Sequence edits in an antibody Fv modelled against ribosomal protein bS6

The starting design was an antibody Fv that sat against the strands and an adjoining loop of small ribosomal subunit protein bS6 from Caminibacter mediatlanticus.

Target sequence: MSLRHYETMVIVKPTLTDEEKEAIIDNIKKVISDFKGEVVAVDNIGVRELAYPIEKFERGHYYIIYYKAPAEAVIELERQLRYNEEVLRFMTVKYETKKDIKRWEEMAKNV

Starting design: VH: EVQLVESGGGLVQPGGSLRLSCAASGFSLSNYAIHWVRQAPGKGLEWVASIVSGEDYIYYADSVKGRFTISADTSKNTAYLQMNSLRAEDTAVYYCARELYFGMATFAYWGQGTLVTVSS VL: DIQMTQSPSSLSASVGDRVTITCRASQSISNNLAWYQQKPGKAPKLLIYSASTLQSGVPSRFSGSRSGTDFTLTISSLQPEDFATYYCQQAKRLPLTFGQGTKVEIK

Predicted structure:
Amino acid sequence: MSLRHYETMVIVKPTLTDEEKEAIIDNIKKVISDFKGEVVAVDNIGVRELAYPIEKFERGHYYIIYYKAPAEAVIELERQLRYNEEVLRFMTVKYETKKDIKRWEEMAKNV
Amino acid sequence: EVQLVESGGGLVQPGGSLRLSCAASGFSLSNYAIHWVRQAPGKGLEWVASIVSGEDYIYYADSVKGRFTISADTSKNTAYLQMNSLRAEDTAVYYCARELYFGMATFAYWGQGTLVTVSS
Amino acid sequence: DIQMTQSPSSLSASVGDRVTITCRASQSISNNLAWYQQKPGKAPKLLIYSASTLQSGVPSRFSGSRSGTDFTLTISSLQPEDFATYYCQQAKRLPLTFGQGTKVEIK
Repeated sequence: MSLRHYETMVIVKPTLTDEEKEAIIDNIKKVISDFKGEVVAVDNIGVRELAYPIEKFERGHYYIIYYKAPAEAVIELERQLRYNEEVLRFMTVKYETKKDIKRWEEMAKNV
Repeated sequence: EVQLVESGGGLVQPGGSLRLSCAASGFSLSNYAIHWVRQAPGKGLEWVASIVSGEDYIYYADSVKGRFTISADTSKNTAYLQMNSLRAEDTAVYYCARELYFGMATFAYWGQGTLVTVSS
Repeated sequence: DIQMTQSPSSLSASVGDRVTITCRASQSISNNLAWYQQKPGKAPKLLIYSASTLQSGVPSRFSGSRSGTDFTLTISSLQPEDFATYYCQQAKRLPLTFGQGTKVEIK
């Protein structure tokens, strides 16, 4: 089972405390680690105003997680994110070609 | 790889209709907002319409409200812009664009554009 | 609606020059500002988002900054391939609005 390159963007409610936000990120790391994956970088983009509301929120706190994991880790991660009421939106991109993986590595390094 | 390909442009008389398509690949339309942006010949860029999360939220520029309808078919991963009651001032290259990050409305991915000419 | 006033409308510069383009928002947009480069016959290309964050694959000679409602795109050392029209765009809220563009000509 080979590890694949992933990027998951997560938008959480901006009203969460720093501790609540950290707990969400720590759980993401734990899920990835439980499947023998590796979190390479976490880009804490911060609170941004949304050009259009998500669930009536006009702001969201954005994180980008760069990680290597088996596909099963992504399935479980997205399941947990889907059921977390404090997560407004998440999206995962898989990087597969040699060119795309190089770009992924550059983005993760520059965090 | 993210790609957007517009089609459906052409020559049409004032008052006529056209439907533009934006075929997406490398991502799911259900996960991102899709935007239409147009550019009249020799002019700047103008936002036209947005569709967010399929058809949950739809927005139009005032200049096209009531005449244009944006939609998406997630099974075909394609967005559409139905343009009715066309006017000469609608003449433009029409781009579809996807935002870099959901909700931020900064356009990292653009199609090549499709030309709509509205002329007698 | 938020209006974006871009200046200058055109400029000529030599290879190696430092070029500055400015954009003013009619009201606060925080850091919700993007810069695009557009070459003739091509779609716009995102250069900078969130006022100062460089998009992946964009040369480091491009940078962006903000002072209140004034935004600046800087090209530190102009290259021949930088001939293009540049647009700013506010991403604060709908309707999204663009500056009128700045045409950069290389001499």

HC and LC mark the binder's heavy and light chains, numbered sequentially and not by an antibody convention. All structures and outcomes were computed, and none was measured.

HC A33, V52, Y59 and E99 surrounded target Y52, with HC E99 hydrogen-bonding to it. In CDR-H3, HC Y101, F102 and M104 lay across the target's strands, while HC G103 made backbone hydrogen bonds to target A51 and Y52. HC N31 and Y32 touched target M91, and LC K92 formed a salt bridge with target E49. Each variant was built on, and compared with, the best design so far, called the baseline.

Variant 1. With HC Y59W, F102Y and A105Y, the predicted strength of binding shrank sharply. HC Y59 had rested on target Y52, HC F102 on target Y52, I54, R89 and M91, and HC A105 had only grazed target A51. All three side chains grew and may have crowded the interface, but the variant could not be placed reliably, and no single edit could be blamed.

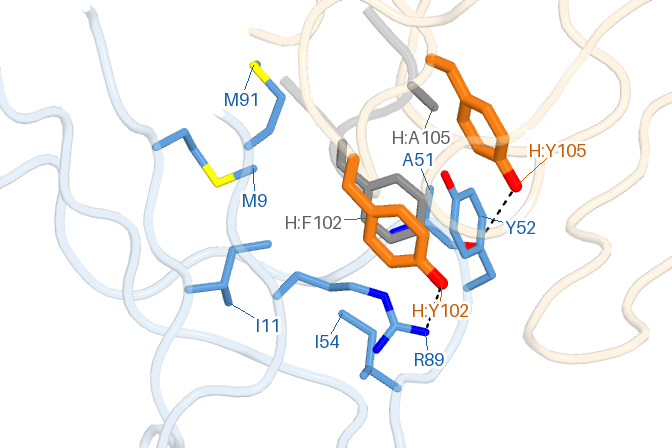
HC F102Y and A105Y near target A51, Y52, I54, R89 and M91, with old side chains gray, new ones orange and target residues blue. Only one of the repeated predictions is pictured each time, with dashes for its possible hydrogen bonds; some don't hold up in repeat predictions, and the text doesn't count them.

Variant 2. HC G103I and M104I were modelled together and appeared to impair binding severely. HC G103 had held its backbone against the target loop, and HC M104 had lain on target R48 and Y62. No dependable pose emerged. Isoleucine branches close to the backbone, so it may have obstructed the near approach that glycine allowed, although either edit could have contributed.

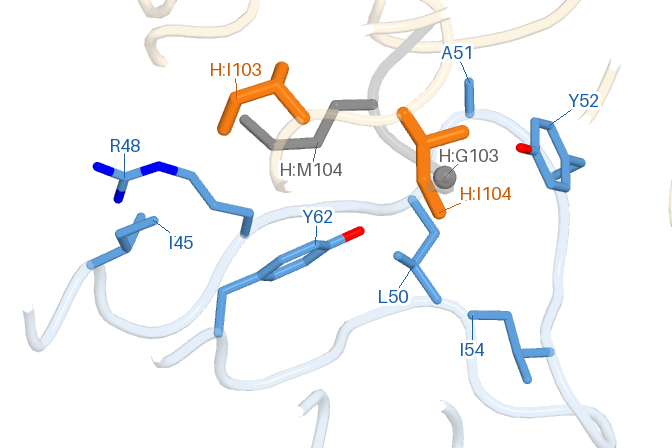
HC G103I and M104I, superimposed on the baseline pose, near target R48, A51, Y52 and Y62.

Variant 3. With HC E99D and LC R93Y, the predicted association seemed to deteriorate. HC E99 had both contacted and hydrogen-bonded to target Y52, whereas LC R93 had only brushed target A51. Aspartate keeps the charge but is one carbon shorter and may have fallen short of the tyrosine. An uncertain pose and the second edit left this unconfirmed.

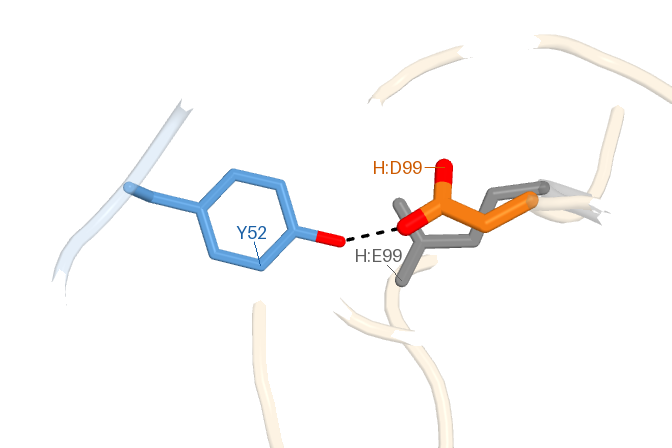
HC E99D beside target Y52.

Variant 4. When HC A33S, HC V52L and LC R93I were applied, contact with the target was expected to weaken. Both HC residues had lined the pocket around target Y52, and LC R93 was peripheral. Added polarity from serine or bulk from leucine could have spoiled that fit, but the new contacts could not be resolved.

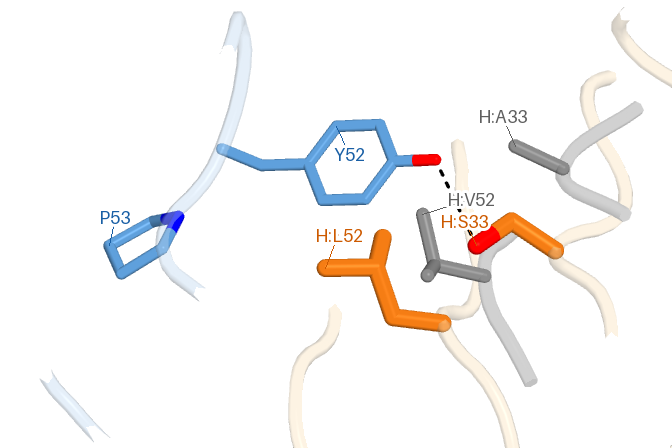
HC V52L and A33S near target Y52 and P53.

Variant 5. For HC S30Y, the predicted strength of binding persisted at about the same level. Neither side chain at this CDR-H1 position touched the target consistently, so the ring apparently found no partner. HC F102 picked up target I11 without evident benefit, and the starting design remained the baseline.

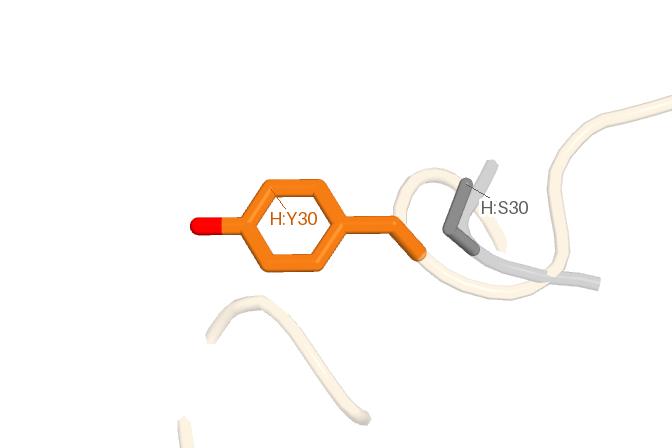
HC S30Y, with no target residue close enough to draw.

Variant 6. HC Y101R, modelled alone, appeared to impair binding. The tyrosine had covered target M9 and I64, and the arginine variant had no well-defined pose. A flexible, charged side chain was probably a poor substitute for a broad ring on this nonpolar patch.

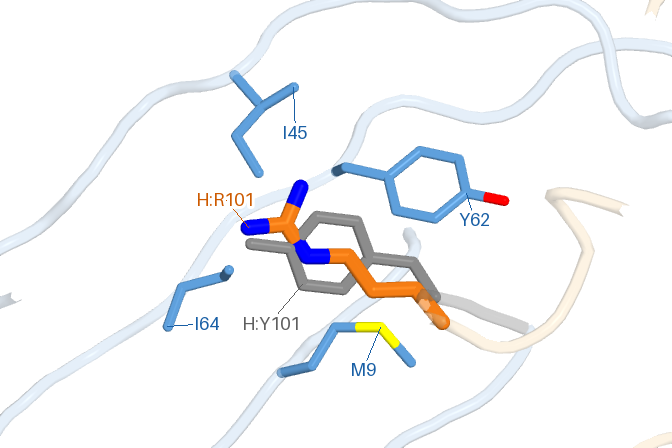
HC Y101R near target M9, I45, Y62 and I64.

Variant 7. With HC M104W and LC K92R, the predicted association improved greatly. HC W104 kept the methionine's contacts with target R48 and Y62, reached target I45, and added a backbone hydrogen bond to target R48. LC R92 retained the salt bridge to target E49, lay against that residue, and hydrogen-bonded to the backbone of target L50. Nearby, LC N32 engaged target R48 and the backbone of target E49, and LC S50 hydrogen-bonded to target R48. The larger indole and the extra donors of arginine plausibly drew both chains onto this stretch, though their shares were not separated. Both edits entered the baseline.

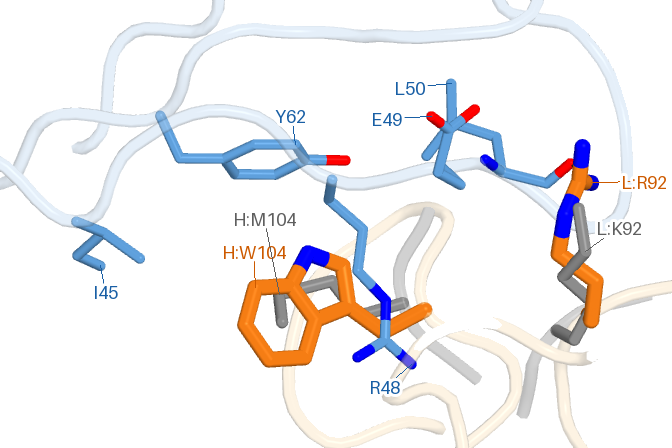
HC M104W and LC K92R with target I45, R48, E49, L50 and Y62.

Variant 8. When HC I58T was applied, contact with the target was expected to persist essentially unchanged. This CDR-H2 position made no lasting contact with either side chain, which probably explained its indifference to polarity. The edit was not retained.

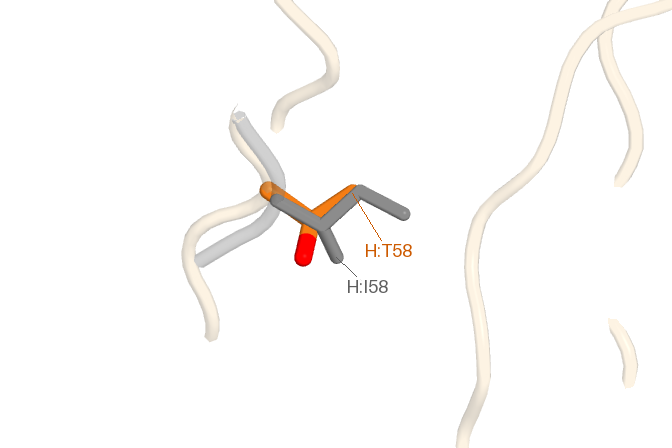
HC I58T, with no target residue in range to be shown.

Variant 9. For HC Y32W, V52T and Y101T, the predicted strength of binding shrank markedly. HC W32 and T52 kept their respective partners, target M91 and Y52. HC T101 touched target M9 and Y62 but gave up target I45 and I64, which the tyrosine had by then covered. HC W104 gained a hydrogen bond to target Y62 but lost its backbone bond to target R48, and LC N32 released target R48 and E49. Removing the ring may have loosened this side of the interface, although the edits were not isolated.

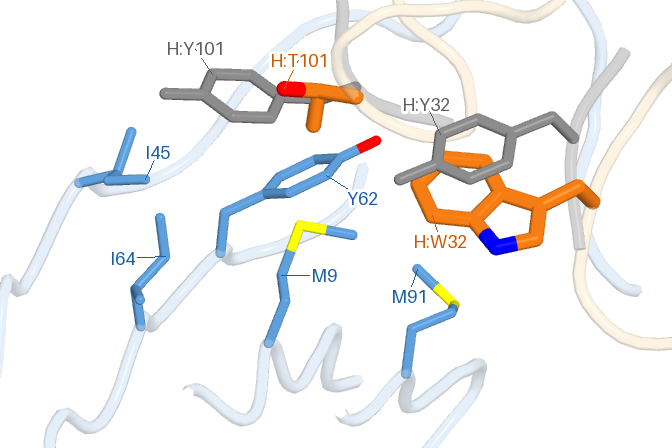
HC Y101T and Y32W near target M9, I45, Y62, I64 and M91.

Variant 10. HC W104Y was modelled alone and appeared to impair binding severely. The tryptophan had spanned target I45, R48 and Y62, whereas tyrosine yielded no trustworthy pose. An aromatic ring was apparently not enough, and the size and shape of the indole probably mattered.

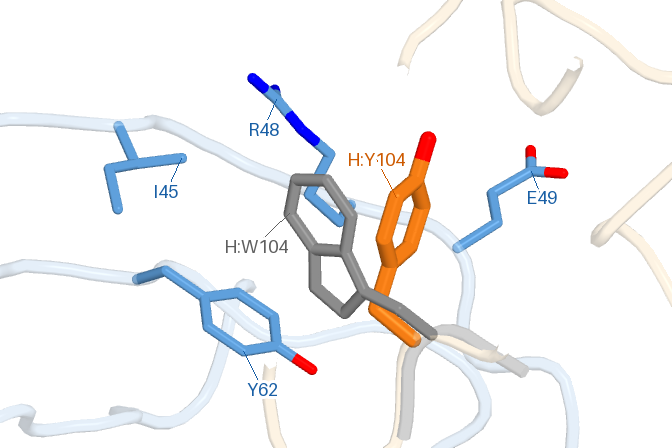
HC W104Y near target I45, R48, E49 and Y62.

Variant 11. With HC G54F, HC Y57S and LC N31S, the predicted association seemed to improve. HC G54 had scarcely reached target R89, but phenylalanine lay against both target R89 and Y52. HC position 57 stayed out of regular contact, and LC position 31 still only skimmed target R48. HC N31 gained a backbone hydrogen bond to target R89, while HC F102 gained target M9 and lost target I54. A ring filling vacant space beside tyrosine and arginine was the likeliest cause, but was not tested alone. All three edits were carried forward.

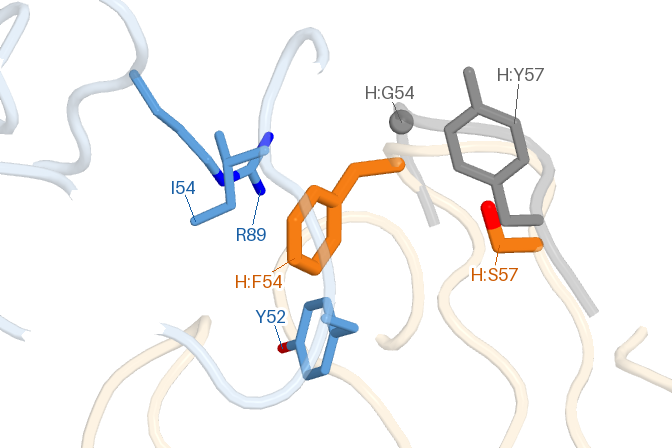
HC G54F and Y57S near target Y52, I54 and R89.

Variant 12. When HC F102P was applied, contact with the target was expected to strengthen. Proline kept target M9 and M91 and the backbone hydrogen bond to target Y62, but gave up target I11 and R89. HC F54 extended to target I54, and HC N31 lost its backbone bond to target R89. The contacts alone did not explain the gain; proline may have stiffened CDR-H3 or left more room for HC F54. This variant became the baseline.

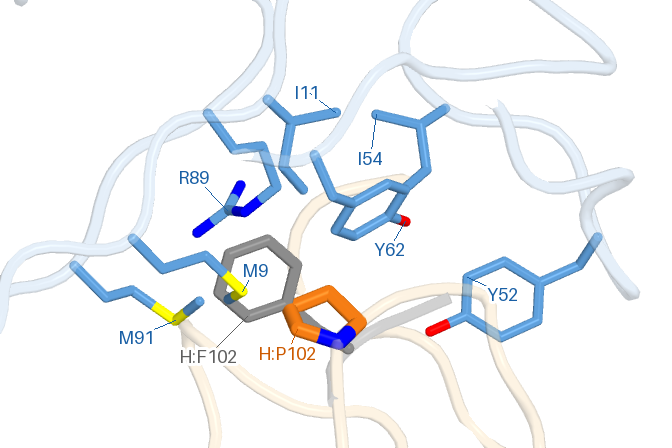
HC F102P among target M9, I11, Y52, I54, Y62, R89 and M91.

Variant 13. For HC E55L, the predicted strength of binding persisted with little change. The glutamate had touched target I54 and hydrogen-bonded to the backbone of target E55, whereas leucine rested on target Y52. HC F54 lost target I54, and a separate salt bridge appeared between HC E1 and target K99. Gains and losses may have cancelled, and the baseline stood.

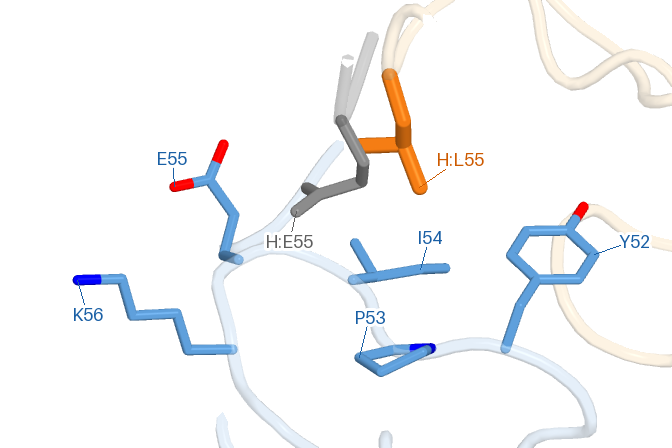
HC E55L near target Y52, P53, I54, E55 and K56.

Variant 14. HC E55G, HC A105Q and LC S50G, modelled together, appeared to impair binding greatly, leaving the pose unresolved. The glycines removed side chains that had contacted target I54 and E55 (HC E55) and target R48 (LC S50), while glutamine added bulk near target A51. Since leucine had been tolerated at HC position 55, loss of the carboxylate alone was an unlikely explanation.

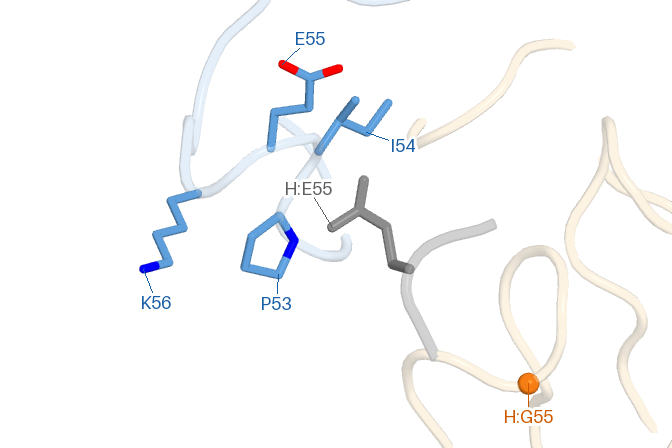
HC E55G, overlaid on the baseline pose, near target P53, I54, E55 and K56.

Variant 15. With HC Y59F and Y101P, the predicted association seemed to deteriorate. HC F59 still lay on target Y52, but HC P101 retained only target M9 and Y62, losing target I45 and I64. As with threonine, a short side chain probably left the patch underfilled, although an effect of the missing hydroxyl at HC position 59 was not excluded.

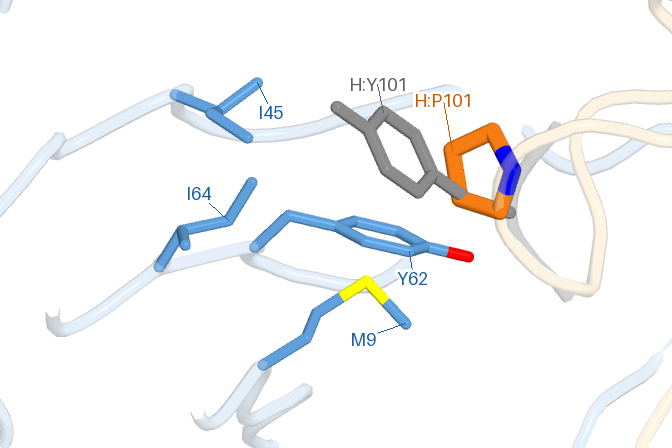
HC Y101P near target M9, I45, Y62 and I64.

Variant 12 was the best design overall, with a confidently modelled interface and far better predicted binding than the start. It carried HC G54F, Y57S, F102P and M104W, and LC N31S and K92R.

Final design: VH: EVQLVESGGGLVQPGGSLRLSCAASGFSLSNYAIHWVRQAPGKGLEWVASIVSFEDSIYYADSVKGRFTISADTSKNTAYLQMNSLRAEDTAVYYCARELYPGWATFAYWGQGTLVTVSS VL: DIQMTQSPSSLSASVGDRVTITCRASQSISSNLAWYQQKPGKAPKLLIYSASTLQSGVPSRFSGSRSGTDFTLTISSLQPEDFATYYCQQARRLPLTFGQGTKVEIK

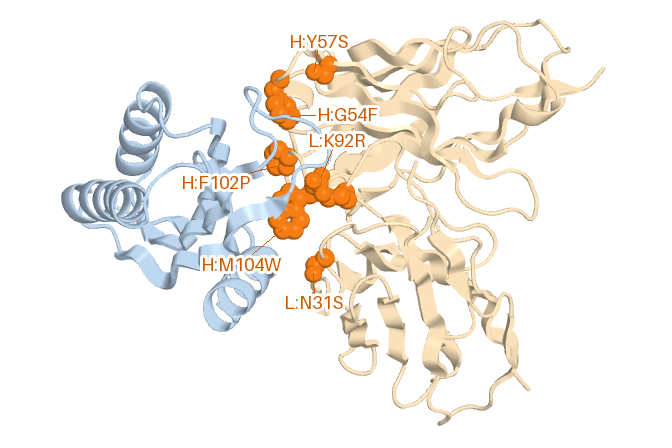
The final complex, with the target pale blue, the binder pale orange and side chains that differ from the start as orange spheres.

The predictions favored broad aromatic cover of the target's strands: tyrosine at HC 101 over target M9, I45, Y62 and I64, and tryptophan at HC 104 over target I45, R48 and Y62. Between them, they favored proline at HC 102 and retention of glycine at HC 103, whose backbone met the target loop. Target Y52 was best served by keeping HC A33, V52, Y59 and E99, with phenylalanine at HC 54 reaching across to target I54 and R89. Target R48 and E49 suited the polar side chains of LC N32, S50 and R92. Predicted binding fell in variants that put a charged or short residue at HC 101, tyrosine or isoleucine at HC 104, or extra bulk at HC 103 or 105, or that altered the original lining around target Y52, although many of these edits were tested only in combination. Edits without a target partner, at HC 30 and 58, offered no predicted gain.